Antibody recognition of a DUF3253 domain-containing protein

The target was a small DUF3253 domain-containing protein, with the sequence: MSERDDRIEIENAVSPGHRQRVDRAKYTAMRDALLAVLPAAPPGLSVAEAKDALLPGLPEALFPGGAKAGWWLKAVQLDLEAKGTIERAPGKPVRLFKRPPR

The binder was an antibody Fv with a heavy chain (HC) and a light chain (LC), starting from: VH: QITLKESGPTLVKPTQTLTLTCTVSGFSLADYDLNWIRQPPGKALEWLGVIDDEDDTNYNAAFMSRLTITKDNSKNQVVLTMNNMDPVDTATYYCARQGDDDLGRSLDYWGQGTLVTVSS VL: DIQMTQSPSSLSASVGDRVTITCKASQDLENDLAWYQQKPGKAPKLLIYDASKRLTGVPDRFSGSGYGTDFTFTISSLQPEDIATYFCQQTLTPFLTFGQGTKLEIK

Structure prediction before any mutation:
Amino acid sequence: MSERDDRIEIENAVSPGHRQRVDRAKYTAMRDALLAVLPAAPPGLSVAEAKDALLPGLPEALFPGGAKAGWWLKAVQLDLEAKGTIERAPGKPVRLFKRPPR
Amino acid sequence: QITLKESGPTLVKPTQTLTLTCTVSGFSLADYDLNWIRQPPGKALEWLGVIDDEDDTNYNAAFMSRLTITKDNSKNQVVLTMNNMDPVDTATYYCARQGDDDLGRSLDYWGQGTLVTVSS
Amino acid sequence: DIQMTQSPSSLSASVGDRVTITCKASQDLENDLAWYQQKPGKAPKLLIYDASKRLTGVPDRFSGSGYGTDFTFTISSLQPEDIATYFCQQTLTPFLTFGQGTKLEIK
């Protein structure tokens, strides 16, 4: 796998301007799993609800026993929020939903 | 059983480069993230940066132009390099391990710290 | 960056007192907050993670609560060995930030 193909650059909604390079395969698997469970309209799922819902769909080879799923969920969440792909609903707890494409 | 220990010079002159080594035991650097944090005398803790289990790094923006963190898993060592030291960089420097996933990014084990004084 | 503000900056209490320290975050952390104890001349020690969960071996008198931006750390009955600086840390992002600390002294 080429170095370019092996990593992806992500943003962070709570730290604008910061960029981080992460494993592409793990990021992509978590992103796809999260987007598969999030509703397309507010209020969406809490982060805890989303984690519970996506865990069964995570590839075991990339997340053995669900290891590090919490870290990857937070990384993907903050990147997708920075990019406008998902959004927070008002209120507590934080709830996430997919923003419709423009 | 889990230990971290910072080693390196305790006195550095202004403009010189600081190199500190964190030697770990009781866990694998291939499995855990390692952070560097400093504490100027009588002041708050300042996070410097982290190197994760896959060798990717994140740095505090205030230091990123002069800060490099590297590691060697086979030697159980993480190395902090900080260029162009200034007297305001006088602090105790700690390395600390990020705990398991259920601990979030909490730092569950710390080294004892090493005081680095920057003066002429 | 996420700013962490502790209050008070210092306090003095008697053995047996209930002590409360607060931490406020500039962004919603949900429950991603930790509390540390740092005795003079020593490295910090993790006490509380996920806002309210005690690390194994931490005495029951230490507790934490809160969600979102407002968090509280409590010592239910102060002991002489609890003299330390206590500080919070957000655990949400890899760009770690700490509260400025609360110095606790015994009267």
């Amino acid at each position: 796998m080429s170095e370019r193909d092996d990593r992806i650059e992500i943003e962070n909604a709570v730290s604008p301007g910061h960029r981080q390079r992460v494993d592409r395969a793990k990021y992509t698997a978590m992103r796809d799993a999260l987007l598969a469970v999030l509703p397309a309209a507010p209020p969406g799922l809490s982060v805890a609800e989303a984690k519970d819902a996506l865990l069964p769909g995570l590839p075991e080879a990339l997340f053995p026993g669900g290891a590090k799923a919490g870290w990857w969920l937070k990384a993907v969440q903050l990147d997708l929020e920075a990019k406008g792909t998902i959004e927070r609903a008002p209120g507590k707890p934080v709830r996430l939903f997919k923003r419709p494409p423009r | 059983q889990i230990t971290l220990k910072e080693s390196g010079p305790t006195l550095v002159k202004p403009t010189q480069t600081l190199t500190l080594t964190c030697t770990v035991s009781g866990f694998s650097l291939a499995d855990y993230d390692l952070n560097w944090i400093r504490q100027p005398p009588g002041k708050a803790l300042e996070w410097l940066g982290v190197i994760d289990d896959e060798d990717d790094t994140n740095y505090n923006a205030a230091f990123m132009s002069r800060l490099t963190i590297t590691k060697d898993n086979s030697k159980n060592q993480v190395v902090l390099t900080m260029n162009n030291m200034d007297p305001v960089d006088t602090a105790t420097y700690y390395c600390a391990r990020q705990g398991d996933d259920d601990l979030g990014r909490s730092l569950d084990y710390w080294g004892q710290g090493t005081l680095v004084t920057v003066s002429s | 960056d996420i700013q962490m503000t502790q209050s008070p900056s210092s306090l003095s209490a008697s053995v047996g007192d209930r002590v409360t320290i607060t931490c406020k975050a500039s962004q919603d952390l949900e429950n991603d907050l930790a509390w540390y104890q740092q005795k003079p001349g020593k490295a910090p020690k993790l006490l509380i993670y996920d806002a309210s969960k005690r690390l194994t071996g931490v005495p029951d008198r230490f507790s934490g609560s809160g969600y979102g931006t407002d968090f509280t750390f409590t010592i239910s009955s102060l002991q002489p060995e609890d003299i330390a600086t206590y500080f919070c840390q957000q655990t949400l992002t890899p760009f770690l930030t700490f509260g400025q600390g609360t110095k606790l002294e015994i009267k």

The target site was rich in basic residues, including R7, K26, K68, K74 and R88. Among them lay the helical residues W71 and L78 and the loop residues V14 and V94, which offered nonpolar surface. Antibody residues are prefixed here with HC or LC and numbered sequentially along each chain; unprefixed residues belong to the target. All structures and binding effects described here were predicted, not measured.

The first candidate, LC T93R in CDR-L3, was predicted to bind far more weakly than the starting design. The threonine had only grazed N12, V14 and L78, and the mutant could not be placed reliably. A long cation may have fitted poorly beside this partly nonpolar patch.

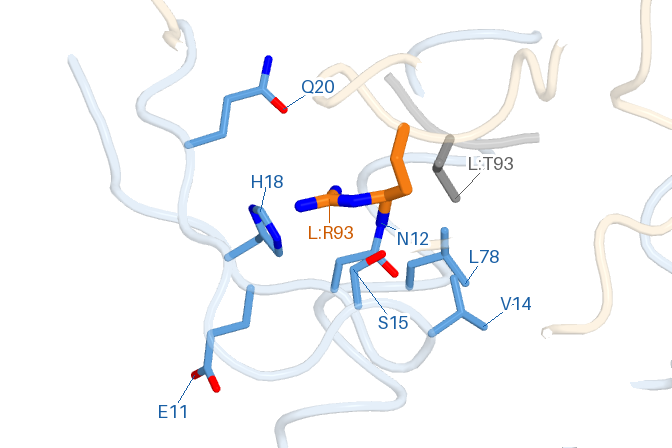
LC T93R near N12, V14 and L78, with the old side chain gray, the new one orange and target residues blue. These views use one predicted model apiece and draw its polar contacts as dashes; the text follows the consensus of the predictions, so the two can differ.

With HC D100P in CDR-H3, predicted affinity was essentially unchanged. Neither residue held a steady contact with the target. Salt bridges appeared elsewhere, from HC D33 to K68 and HC D101 to K51, without evident benefit.

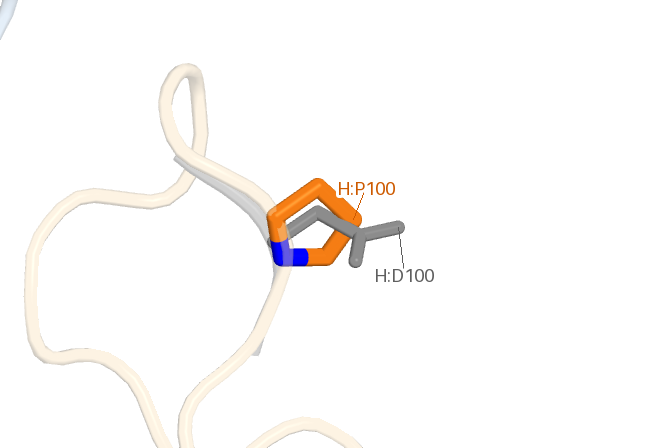
HC D100P, with no target residue close enough to be drawn.

HC R105M, in the same loop, matched the starting design in silico. Methionine lay against W71 as arginine had, suggesting that this contact did not require a positive charge.

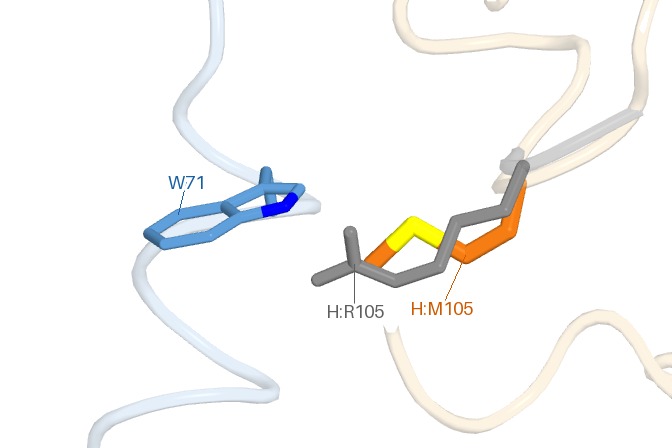
HC R105M beside W71.

When LC E30R was introduced into CDR-L1, predicted affinity fell sharply. The glutamate had formed a salt bridge with K74 and rested against V47 and V94. No dependable binding geometry emerged for arginine, which probably turned attraction to K74 into repulsion.

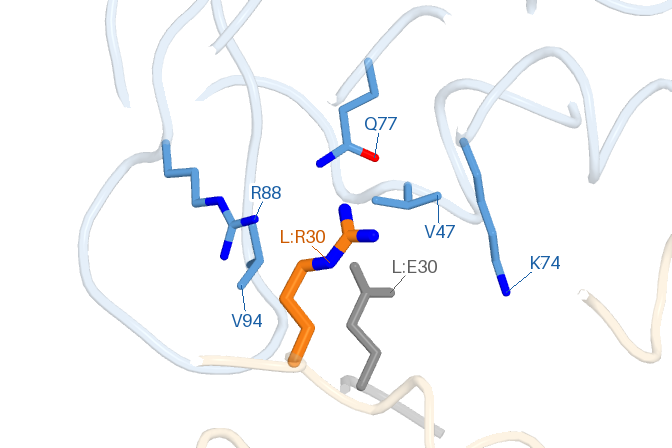
LC E30R among V47, K74, Q77, R88 and V94.

HC Q98V in CDR-H3 outperformed the starting design in silico. Glutamine had merely brushed W71, whereas valine packed against it, plausibly because a compact nonpolar side chain suited the indole ring. HC D101 also gained a salt bridge with K51, and LC F95 a contact with Q20. This became the best design so far and the basis for subsequent candidates.

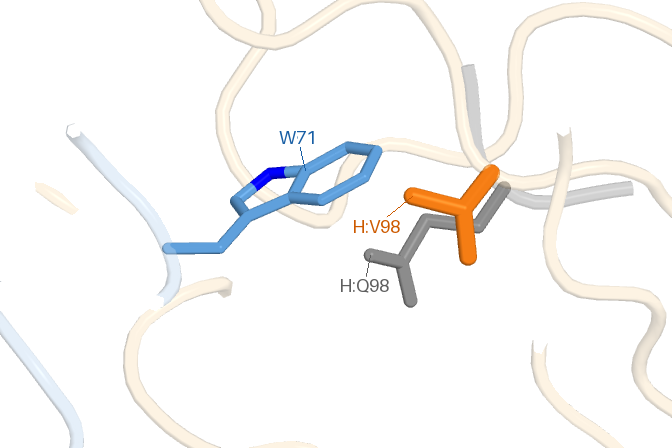
HC Q98V beside W71.

Adding LC Q27M in CDR-L1 left predicted affinity about level, and it was not retained. Both side chains leaned on V14, while LC F95 lost its contact with Q20.

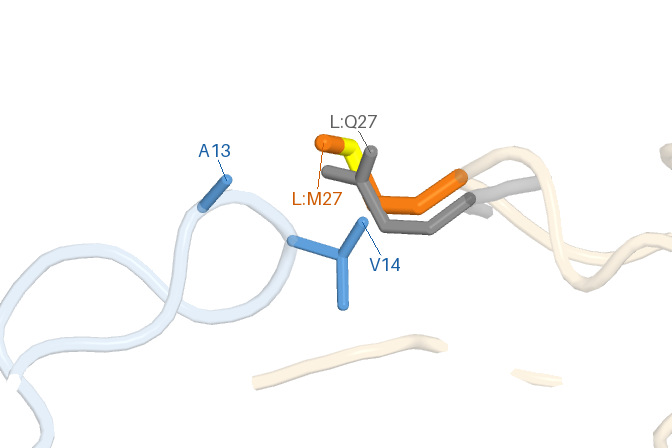
LC Q27M near A13 and V14.

The CDR-H2 candidate HC D56F was predicted to bind more weakly than the best design so far. Phenylalanine lay against R7 and R21 but gave up the salt bridge to R7, which packing apparently could not replace. W71 also lost contacts with HC V98 and HC G104, while gaining one with HC R105.

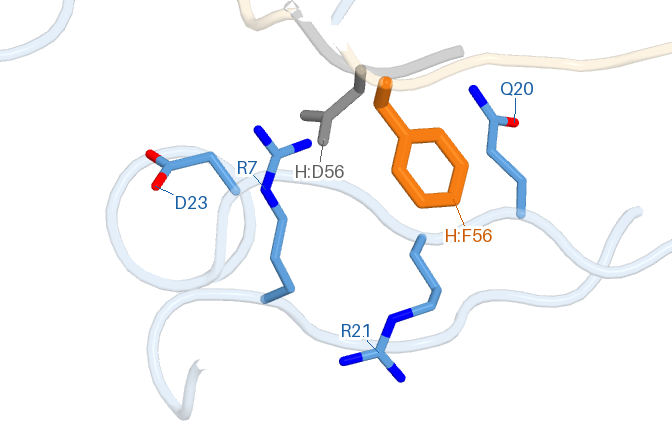
HC D56F near R7 and R21.

LC P94V in CDR-L3 made little difference to predicted affinity. Valine engaged Q20 more fully than proline had, but LC F95 ceased to do so, perhaps an even exchange.

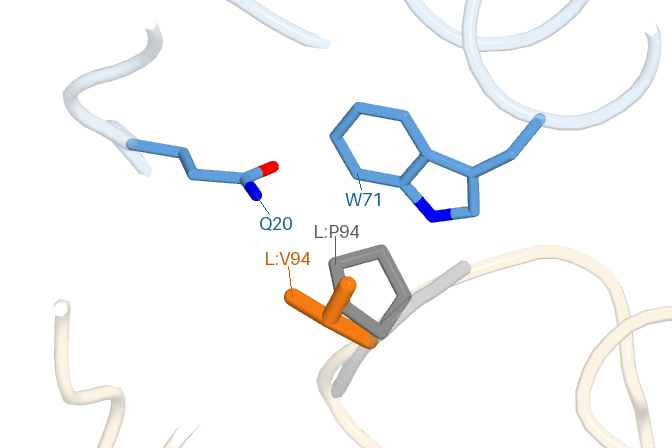
LC P94V near Q20 and W71.

Its neighbor was changed by LC F95K, and predicted affinity fell steeply. The phenyl ring had rested on H18 and Q20, and the lysine mutant had no reliable placement. Losing a broad packing surface and adding positive charge at a basic site could both have contributed.

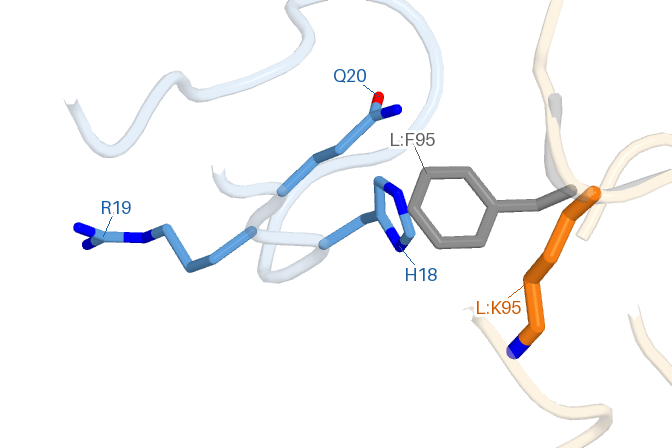
LC F95K near H18, R19 and Q20.

HC D100T performed on a par with the best design so far in silico. Threonine, like aspartate, only skimmed W71, consistent with a side chain peripheral to recognition.

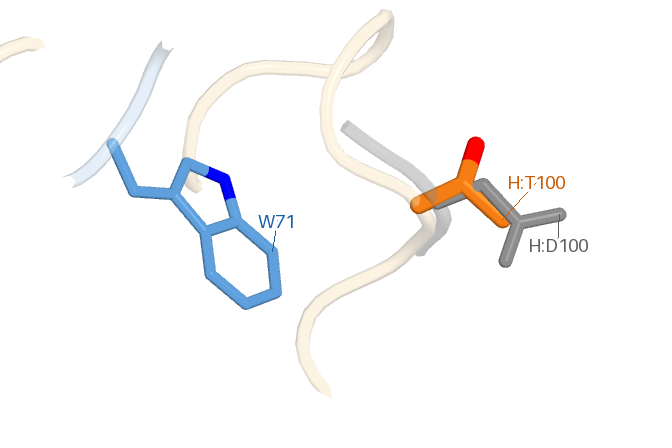
HC D100T beside W71.

The CDR-H3 double mutation HC G99N/R105P underperformed in silico. Both positions lost their faint contact with W71, HC V98 no longer packed there, and HC D101 lost its K51 salt bridge and K68 packing. Removing a glycine and introducing a proline may have reshaped the loop, but their effects could not be separated.

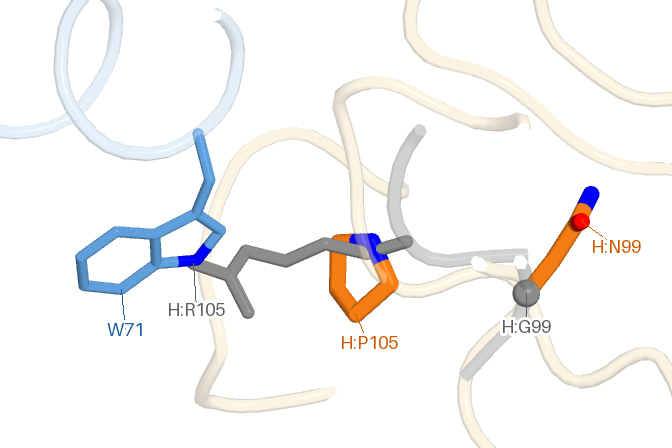
HC G99N/R105P around W71.

With HC D33P in CDR-H1, predicted affinity rose. The aspartate had lacked a steady partner, whereas proline settled against W71, a pairing that aromatic rings often favor. HC D101 also began to pack against W71 and exchanged a hydrogen bond to that residue's backbone for one to the backbone of A69, while HC D31 lost a backbone hydrogen bond to K68. The mutation joined HC Q98V in the best design so far.

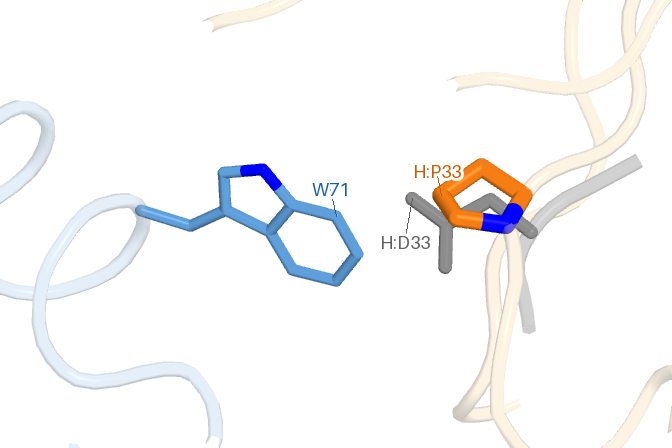
HC D33P beside W71.

HC D101Y in CDR-H3 was predicted to bind much more weakly. Aspartate had nestled against K68, G70 and W71, hydrogen bonding to the backbone of A69 and G70. Tyrosine kept only the K68 contact, and packing of HC E54 on K26 and LC F95 on Q20 disappeared. The bulky ring presumably could not reproduce a small carboxylate's fit to the backbone.

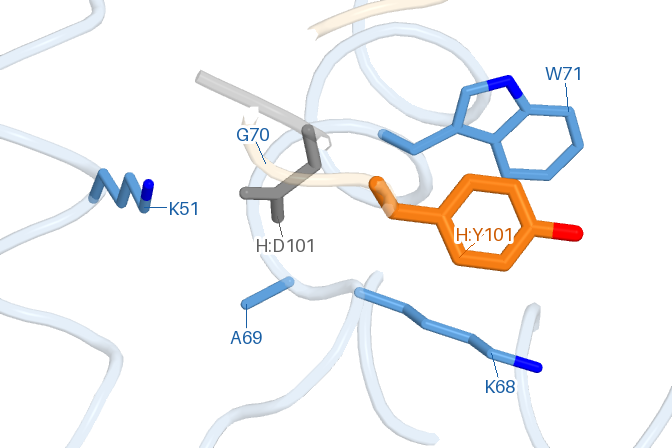
HC D101Y among K68, A69, G70 and W71.

Predicted affinity held steady with HC N58Q in CDR-H2. The longer amide reached R21 as well as R19 and Q20, but its contacts remained marginal.

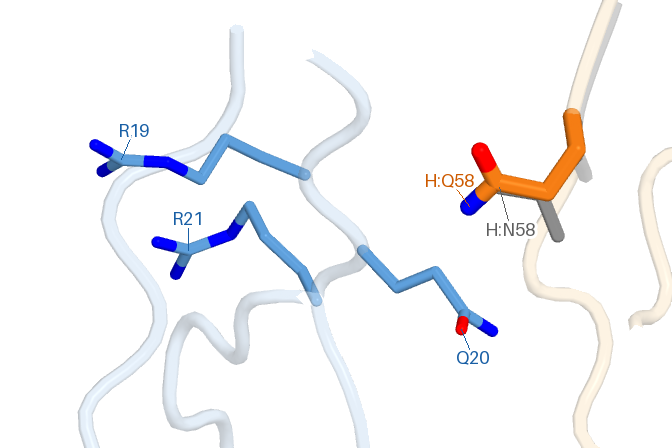
HC N58Q near R19, Q20 and R21.

The pair HC P33D/D100P underperformed in silico by a wide margin. Both positions lost touch with W71, and HC D101 gave up its W71 packing and A69 hydrogen bond, returning to the W71 backbone. Reversal of HC P33 was the likelier cause, since HC D100P had been neutral alone, although in a different background.

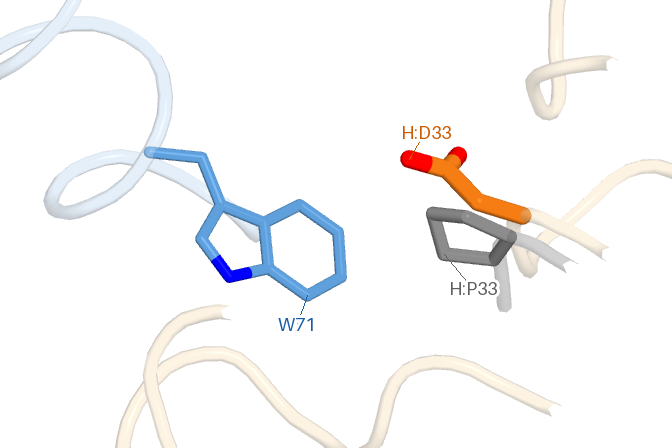
HC P33D beside W71.

For HC G104D/LC P94Q, spanning CDR-H3 and CDR-L3, predicted affinity fell far below that of the best design so far. Local contacts did not explain this: HC D104 kept the backbone hydrogen bond to W71, and LC Q94 added a hydrogen bond to its Q20 contact. However, HC D101 lost its A69 bond and its packing against G70 and W71, suggesting a disturbed CDR-H3. Neither mutation could be singled out.

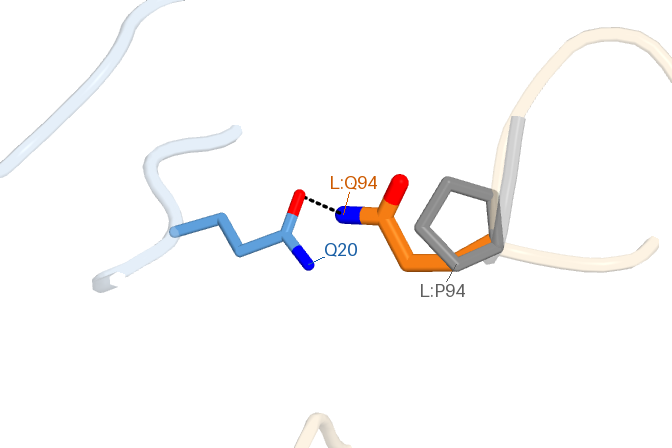
LC P94Q beside Q20.

HC R105Y was predicted to bind about as tightly as the best design so far, which stayed unchanged. Tyrosine took over the arginine's contact with W71, while LC E30 lost a hydrogen bond to Q77 and LC Y67 its contact with P93.

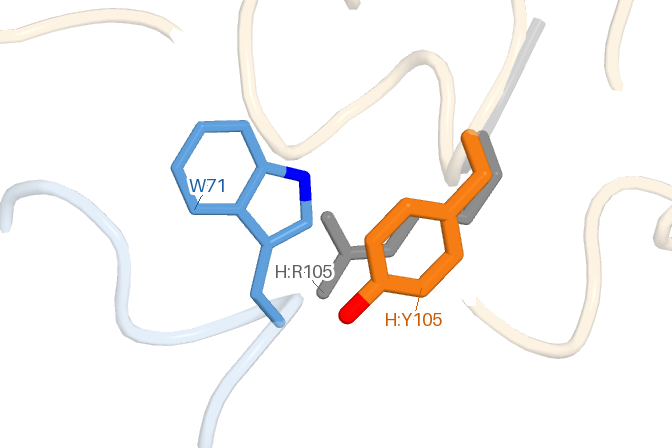
HC R105Y beside W71.

The combination HC R105Y/LC L92Y was predicted to bind more tightly, and both mutations were kept. HC Y105 again lay against W71. In CDR-L3, LC Y92 preserved the leucine's packing with V14, K74 and L78 and added a hydrogen bond to R88, while LC F95 gained contact with S15. The gain came despite lost salt bridges from LC E30 to R88 and LC D32 to K74, and lost packing of LC P94 on Q20. Because HC R105Y alone had been neutral, LC L92Y appeared responsible, at least in its company.

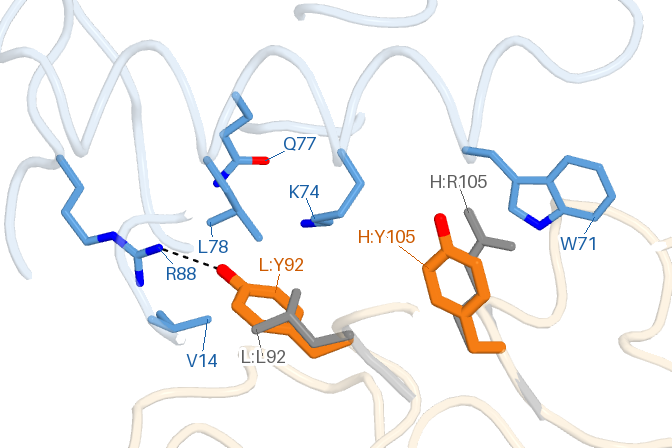
HC R105Y/LC L92Y among V14, W71, K74, L78 and R88.

The best design overall carried HC D33P/Q98V/R105Y and LC L92Y. It had a confidently modelled interface and was predicted to bind far more tightly than the start. Its sequence was: VH: QITLKESGPTLVKPTQTLTLTCTVSGFSLADYPLNWIRQPPGKALEWLGVIDDEDDTNYNAAFMSRLTITKDNSKNQVVLTMNNMDPVDTATYYCARVGDDDLGYSLDYWGQGTLVTVSS VL: DIQMTQSPSSLSASVGDRVTITCKASQDLENDLAWYQQKPGKAPKLLIYDASKRLTGVPDRFSGSGYGTDFTFTISSLQPEDIATYFCQQTYTPFLTFGQGTKLEIK

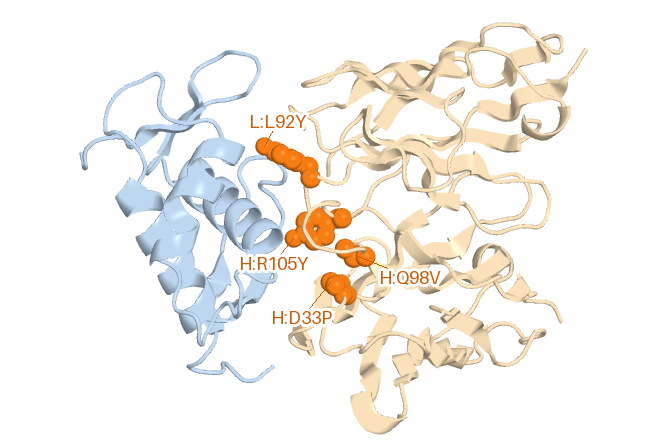
The final complex, with the target pale blue, the binder pale orange and side chains that differ from the start as orange spheres.

The predictions favored a binder that enclosed W71 in nonpolar surface and met the surrounding basic residues with acidic ones. Compact HC P33 and HC V98 suited the tryptophan, while HC position 105 accepted arginine, methionine or tyrosine. HC D101 supplied a small hydrogen bond acceptor against the backbone of A69 and G70. Salt bridges joined HC D56 to R7 and LC E30 to K74, supported by HC D53 to K68 and HC E54 to K26, which were never varied. Aromatic residues served CDR-L3: LC Y92 combined packing with a hydrogen bond to R88, and LC F95 covered S15, H18 and Q20.

The predictions disfavored positive charges at LC positions 30, 93 and 95, aromatic replacements for HC D56 or HC D101, and paired mutations that loosened the hold of CDR-H3 around W71. Single mutations at HC positions 58 and 100 and LC positions 27 and 94 made little computed difference.